# Reshaping a nanobody against 7,8-dihydroneopterin aldolase

A lone tryptophan sits in the C-terminal loop of 7,8-dihydroneopterin aldolase from Candidatus Desantisbacteria. That loop, with nearby helices bearing both charged and nonpolar side chains, forms the site explored here.

Target sequence: MTKDKIILKGMSFYGYHGTSEIERRKGQRYYIDIEMIVDLEKAGRSDELSKTLDYKQACVLVKKIQGGKKYRLLEALAEDTAGALLDKFKEIHDITVKVRKPRPPVGGLIEYAEIEINRMQKPDKAWGSKIR

Starting nanobody: AVQLQASGGGFVQPGGSLRLSCAASGFPVWLYDTGWFRQAPGKEREFVSSIRGTRGTINYADSVKGRFTISRDNSKNTVYLQMNSLRAEDTATYYCAKGARYDDSPEPDYWGQGTQVTVSS

All structures and outcomes below come from computation, so they are plausible forecasts that no experiment has checked. Each step mutates the parent, meaning the best design so far, and is judged against it. Residues are numbered sequentially along each chain, not by an antibody scheme.

## 1. Asp33 to Met, Arg52 to Glu, Arg55 to Tyr

Mutating Asp33 to Met in CDR1, with Arg52 to Glu and Arg55 to Tyr in CDR2, is expected to reduce affinity. Neither parent nor variant can be placed reliably on the target, so contacts offer no explanation.

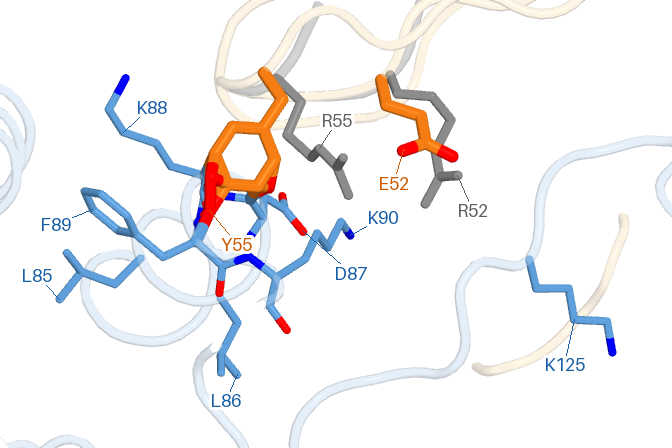
Arg55 to Tyr and Arg52 to Glu, with old side chains in gray, new ones in orange, and target residues including Asp87, Lys88 and Lys125 in blue. Here and below, any dashes link polar atoms that lie close in one sampled model; some don't hold up in repeat predictions, and the text doesn't count them.

## 2. Thr54 to Phe, Pro106 to Gly

Thr54 to Phe in CDR2 and Pro106 to Gly in CDR3 are together predicted to be harmless. One adds aromatic bulk and the other loosens the backbone, but the binding mode stays uncertain and the parent is kept.

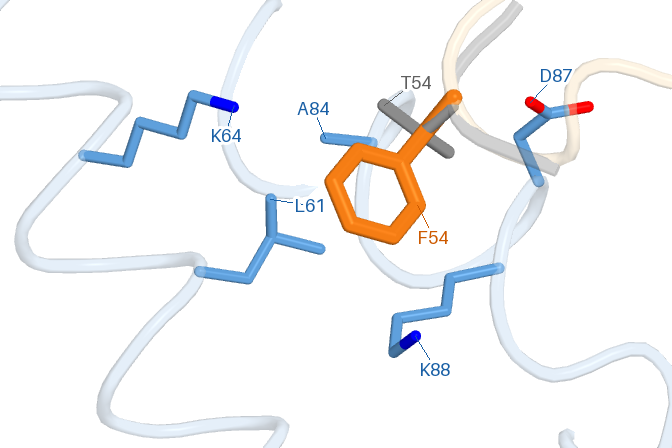
Thr54 to Phe, with target Leu61, Ala84, Asp87 and Lys88.

## 3. Ser50 to Gly, Thr54 to Asn, Arg101 to Tyr

For Ser50 to Gly and Thr54 to Asn in CDR2, plus Arg101 to Tyr in CDR3, the predicted effect is negative. The set removes a positive charge, though without a dependable complex the cause remains open.

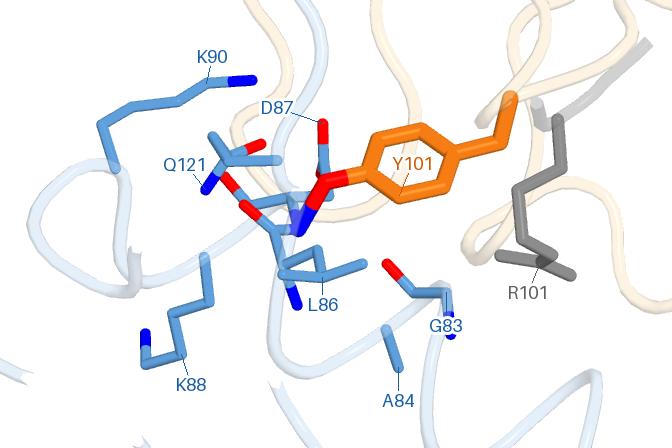
Arg101 to Tyr, with target Gly83, Leu86 and Asp87.

## 4. Thr34 to Ser, Ser105 to Tyr, Pro106 to Leu

Thr34 to Ser in CDR1, with Ser105 to Tyr and Pro106 to Leu in CDR3, leaves predicted affinity about unchanged. This variant can be positioned, but Ser34 only grazes target Trp127, Leu106 brushes the same loop, and Tyr105 finds no lasting partner. The starting design remains the parent.

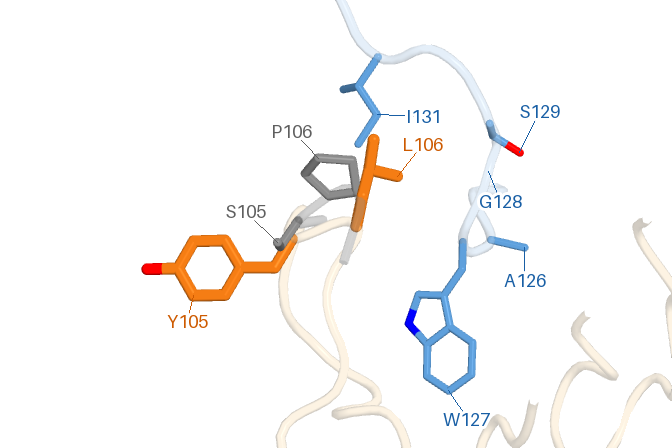
Pro106 to Leu and Ser105 to Tyr, with target Ala126, Trp127, Ser129 and Ile131.

## 5. Trp30 to Pro, Asp33 to Gly

Two CDR1 mutations, Trp30 to Pro and Asp33 to Gly, give a predicted loss. Removing a large aromatic surface or altering the loop's shape could be responsible, but there are no trustworthy contacts to compare.

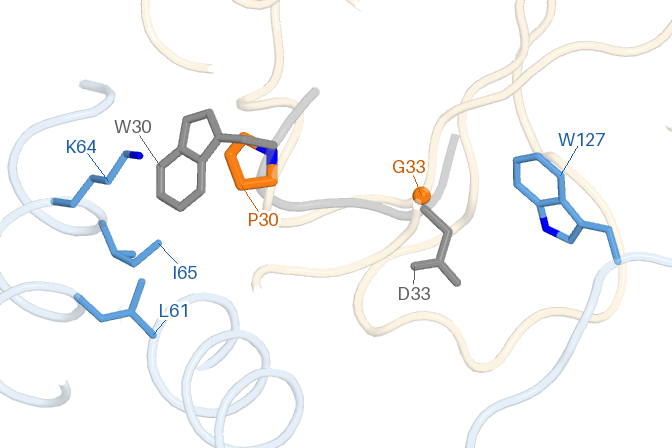
Trp30 to Pro and Asp33 to Gly, with target Leu61, Lys64, Ile65 and Trp127.

## 6. Leu31 to Arg, Gly35 to Met, Pro108 to Ser

Combining Leu31 to Arg and Gly35 to Met in CDR1 with Pro108 to Ser in CDR3 is predicted to be harmful. Charge, bulk and flexibility all change, and the complex is too uncertain to show which matters.

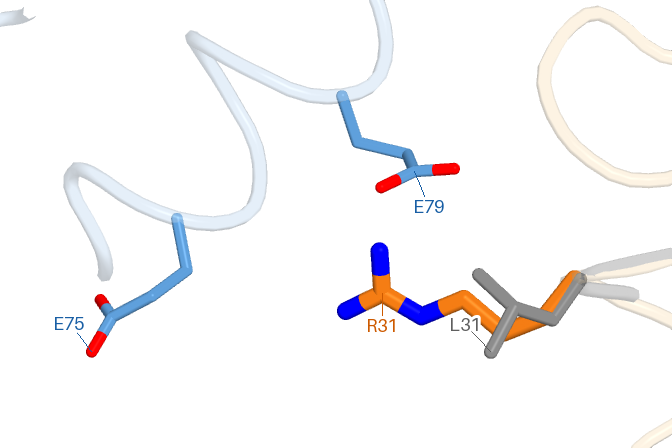
Leu31 to Arg, with target Glu75 and Glu79 and the parent overlaid on the variant's pose.

## 7. Pro28 to Gln, Ala100 to Ser, Pro106 to Tyr

Pro28 to Gln in CDR1, with Ala100 to Ser and Pro106 to Tyr in CDR3, is expected to enhance affinity greatly. Unlike its parent, this variant settles into a defined position. Its Gln28 lies against target Gly68 and Lys69 and hydrogen bonds to Tyr71 and the Ile65 backbone, using an amide that proline lacks. In CDR3, Tyr106 rests on target Lys125, while Ser100 skims target Lys122.

Gln28 has the richest contacts, but the individual contributions cannot be separated. All three mutations enter the new parent.

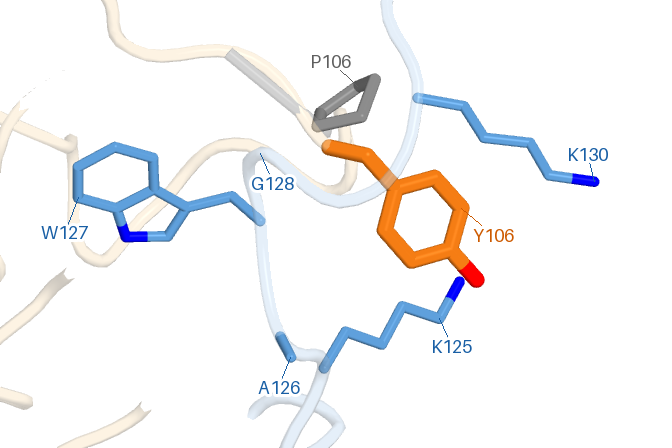
Pro106 to Tyr, with target Lys125, Ala126 and Trp127.

## 8. Thr54 to Val

Thr54 to Val, alone in CDR2, brings a predicted gain. Threonine sits against target Ala84 and hydrogen bonds to its backbone and to Asp87. Valine gives up those side-chain bonds, keeps a backbone bond to Asp87, and nestles among target Leu61, Ala84 and Lys88. The nanobody's Arg55 also loses a backbone bond to target Asp87.

Swapping a hydroxyl for a methyl probably suits this partly nonpolar patch, suggesting that good packing can outweigh hydrogen bonds. Val54 is carried forward.

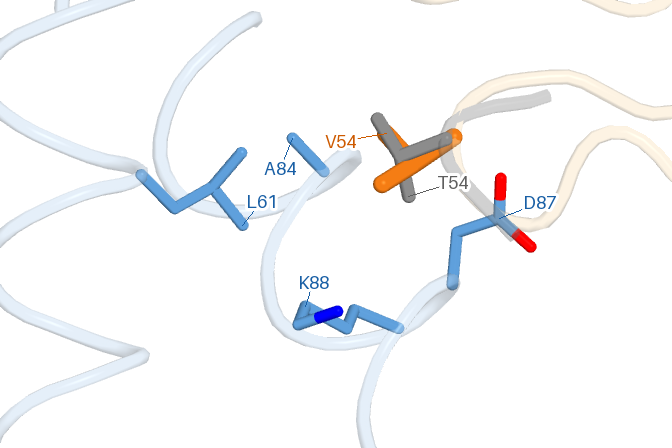
Thr54 to Val, with target Leu61, Ala84, Asp87 and Lys88.

## 9. Arg55 to Tyr, Lys98 to Val, Glu107 to Tyr

With Arg55 to Tyr in CDR2, and Lys98 to Val and Glu107 to Tyr in CDR3, the predicted effect is strongly negative. Arg55 forms salt bridges with target Asp87 and Asp124, whereas the neutral tyrosine leans on target Lys88 and bonds to its backbone. Position 98 stays marginal.

The lost charge pairing is a likely cause. New packing of Tyr107 on target Arg132, and of nanobody Tyr32 on target Asp80, does not rescue the set.

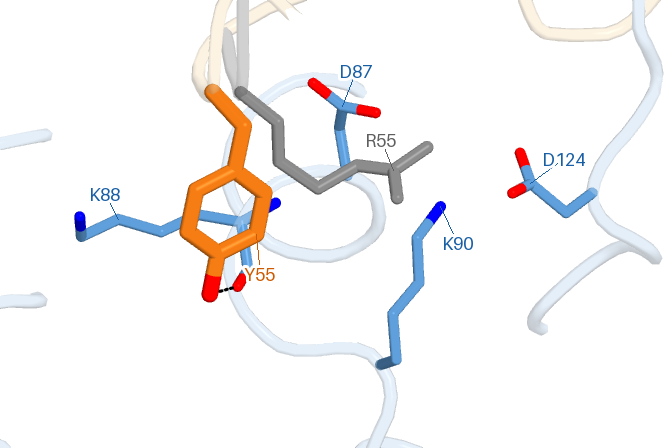
Arg55 to Tyr, with target Asp87, Lys88, Lys90 and Asp124.

## 10. Arg52 to Asn

Arg52 to Asn in CDR2 is predicted to be harmless. A salt bridge to target Asp124 and a bond to the Lys125 backbone give way to a faint touch on Asp87, while nanobody Tyr32 gains packing on target Asp80. This salt bridge appears dispensable, perhaps because water competes for the charges. The parent stays.

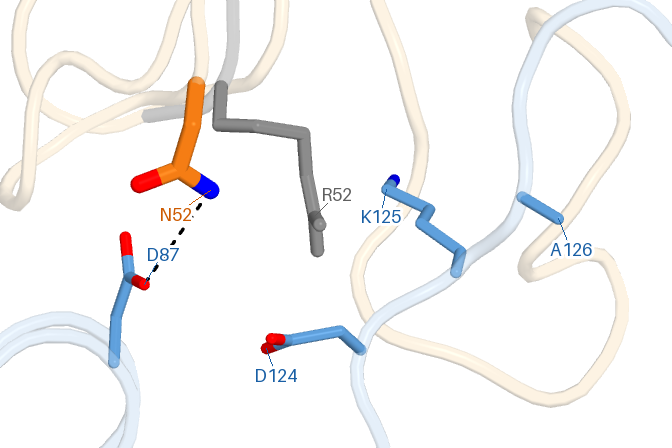
Arg52 to Asn, with target Asp87, Asp124 and Lys125.

## 11. Thr34 to Met, Tyr102 to Arg, Asp109 to Gly

Thr34 to Met in CDR1, joined by Tyr102 to Arg and Asp109 to Gly in CDR3, is predicted to be helpful. Tyr102 packs and hydrogen bonds around target Glu79. Arginine instead forms a salt bridge with that acid, and its backbone bonds to target Lys122. Nanobody Arg101 trades packing on target Gly83 for a salt bridge with Asp87, though it nears the like-charged Lys90.

Position 34 still only grazes target Trp127, and position 109 has no stable partner. Better charge matching is a plausible explanation, though no mutation is isolated. All three are kept.

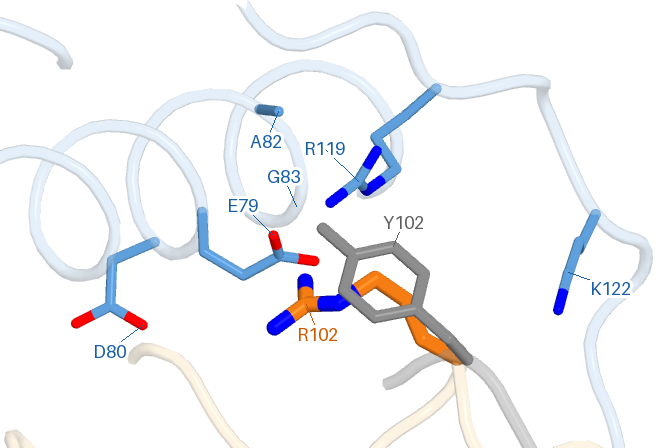
Tyr102 to Arg, with target Glu79, Gly83, Arg119 and Lys122.

## 12. Arg52 to Asn, Ser105 to Met

Pairing Arg52 to Asn in CDR2 with Ser105 to Met in CDR3 is expected to enhance affinity. Where serine hardly reaches the target, methionine lies along target Pro123 and Lys125 and makes a backbone-to-backbone hydrogen bond with Ala126. Position 52 exchanges a bond to the target's Lys125 backbone for one to Asp87. Nanobody Arg101 loses its recent salt bridge.

Methionine's flexible, nonpolar chain suits a proline ring and a lysine's hydrocarbon stem. The neutral result of step 10 points toward Met105 as the contributor, although that test used a different parent. Both mutations are carried forward.

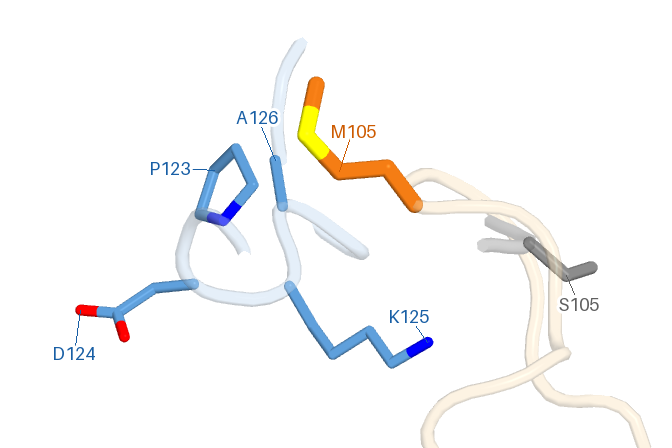
Ser105 to Met, with target Pro123, Lys125 and Ala126.

## 13. Gly35 to Ala, Ser100 to Lys, Arg101 to Ile

Gly35 to Ala in CDR1, with Ser100 to Lys and Arg101 to Ile in CDR3, produces a large predicted loss. Position 100 loses its backbone bond to target Lys125. Ile101 rests on that lysine but forfeits arginine's hydrogen bonds to target Met120 and Lys122.

Ala35 packs against target Trp127, and the nanobody framework gains backbone bonds to target Ser129 and Ile131. These additions apparently cannot replace the CDR3 anchoring, and the parent is retained.

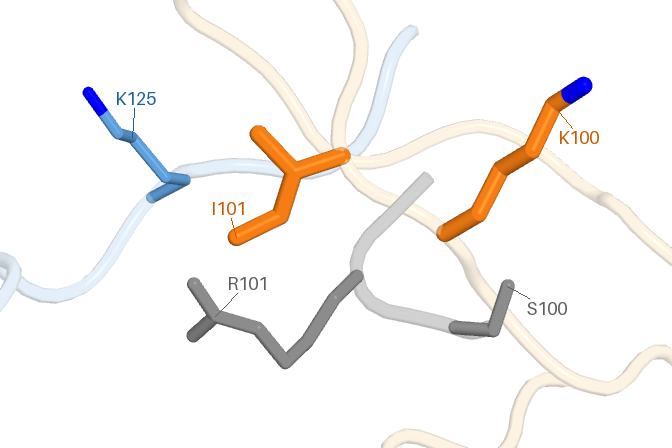
Arg101 to Ile and Ser100 to Lys, with target Lys125 and the parent overlaid on the variant's pose.

## 14. Tyr32 to Lys, Tyr106 to Gln, Pro108 to Lys

Tyr32 to Lys in CDR1, plus Tyr106 to Gln and Pro108 to Lys in CDR3, is expected to reduce affinity sharply. Lys32 turns a hydrogen bond with target Asp80 into a salt bridge. However, the parent's Tyr106 covers target Ala126, Ser129, Ile131 and Arg132, and its Pro108 meets target Trp127. Neither polar replacement holds a contact, so lost ring packing probably outweighs the new charge pair.

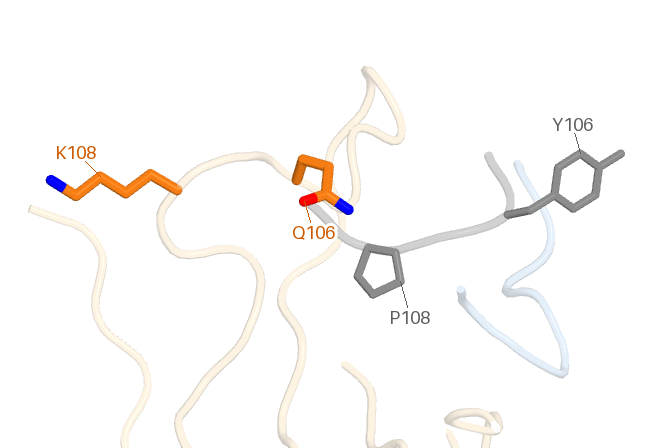
Tyr106 to Gln and Pro108 to Lys, with the parent overlaid on the variant's pose and no target residues drawn.

## 15. Gly35 to Phe, Gly99 to Thr, Arg101 to Lys

Gly35 to Phe in CDR1, with Gly99 to Thr and Arg101 to Lys in CDR3, is predicted to be very harmful. The variant no longer has a well-defined placement. Both glycines lie at the edge of target Trp127, so larger residues may crowd it, and lysine may not reproduce Arg101's hydrogen bonds despite sharing its charge. The parent stands.

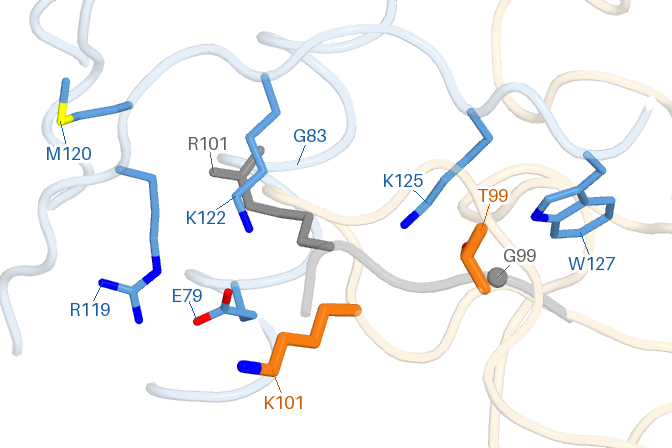
Arg101 to Lys and Gly99 to Thr, with target Met120, Lys122 and Trp127 and the variant overlaid on the parent's pose.

## The resulting design and what the target favors

The best design is the one from step 12, which also carries the mutations of steps 7, 8 and 11. Its interface is modelled with confidence, and its predicted gain over the start is large.

Final nanobody: AVQLQASGGGFVQPGGSLRLSCAASGFQVWLYDMGWFRQAPGKEREFVSSINGVRGTINYADSVKGRFTISRDNSKNTVYLQMNSLRAEDTATYYCAKGSRRDDMYEPGYWGQGTQVTVSS

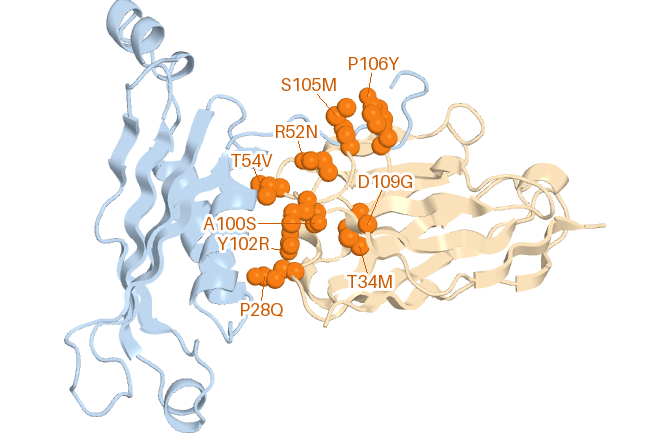
The whole final complex, with the target in pale blue, the nanobody in pale orange, and side chains that differ from the start as orange spheres.

The predictions favor a binder that holds both the C-terminal loop and the helices. Target Trp127 is surrounded by nanobody Asp33, Phe37, Phe47, Ser50 and Pro108. Along the rest of that loop, the favored CDR3 has a small residue at 100, arginine at 101, a long nonpolar chain at 105 and tyrosine at 106, supported by backbone hydrogen bonds.

On the helical side, nanobody Trp30 and Leu31 cover the nonpolar patch around target Ile65. The predictions favor an amide at 28 near target Tyr71, a compact hydrophobe at 54 against target Leu61 and Ala84, and arginine at 55 between target Asp87 and Asp124. Position 52 accepts either arginine or asparagine, and the role of Arg102 is less certain because its salt bridge does not persist in the final model.

The changes to avoid, each tested only in combination, are replacing nanobody Arg55 or Arg101, enlarging Gly35, and exchanging the rings at 106 and 108 for flexible polar chains. A new salt bridge is not expected to help if it comes at the cost of established packing.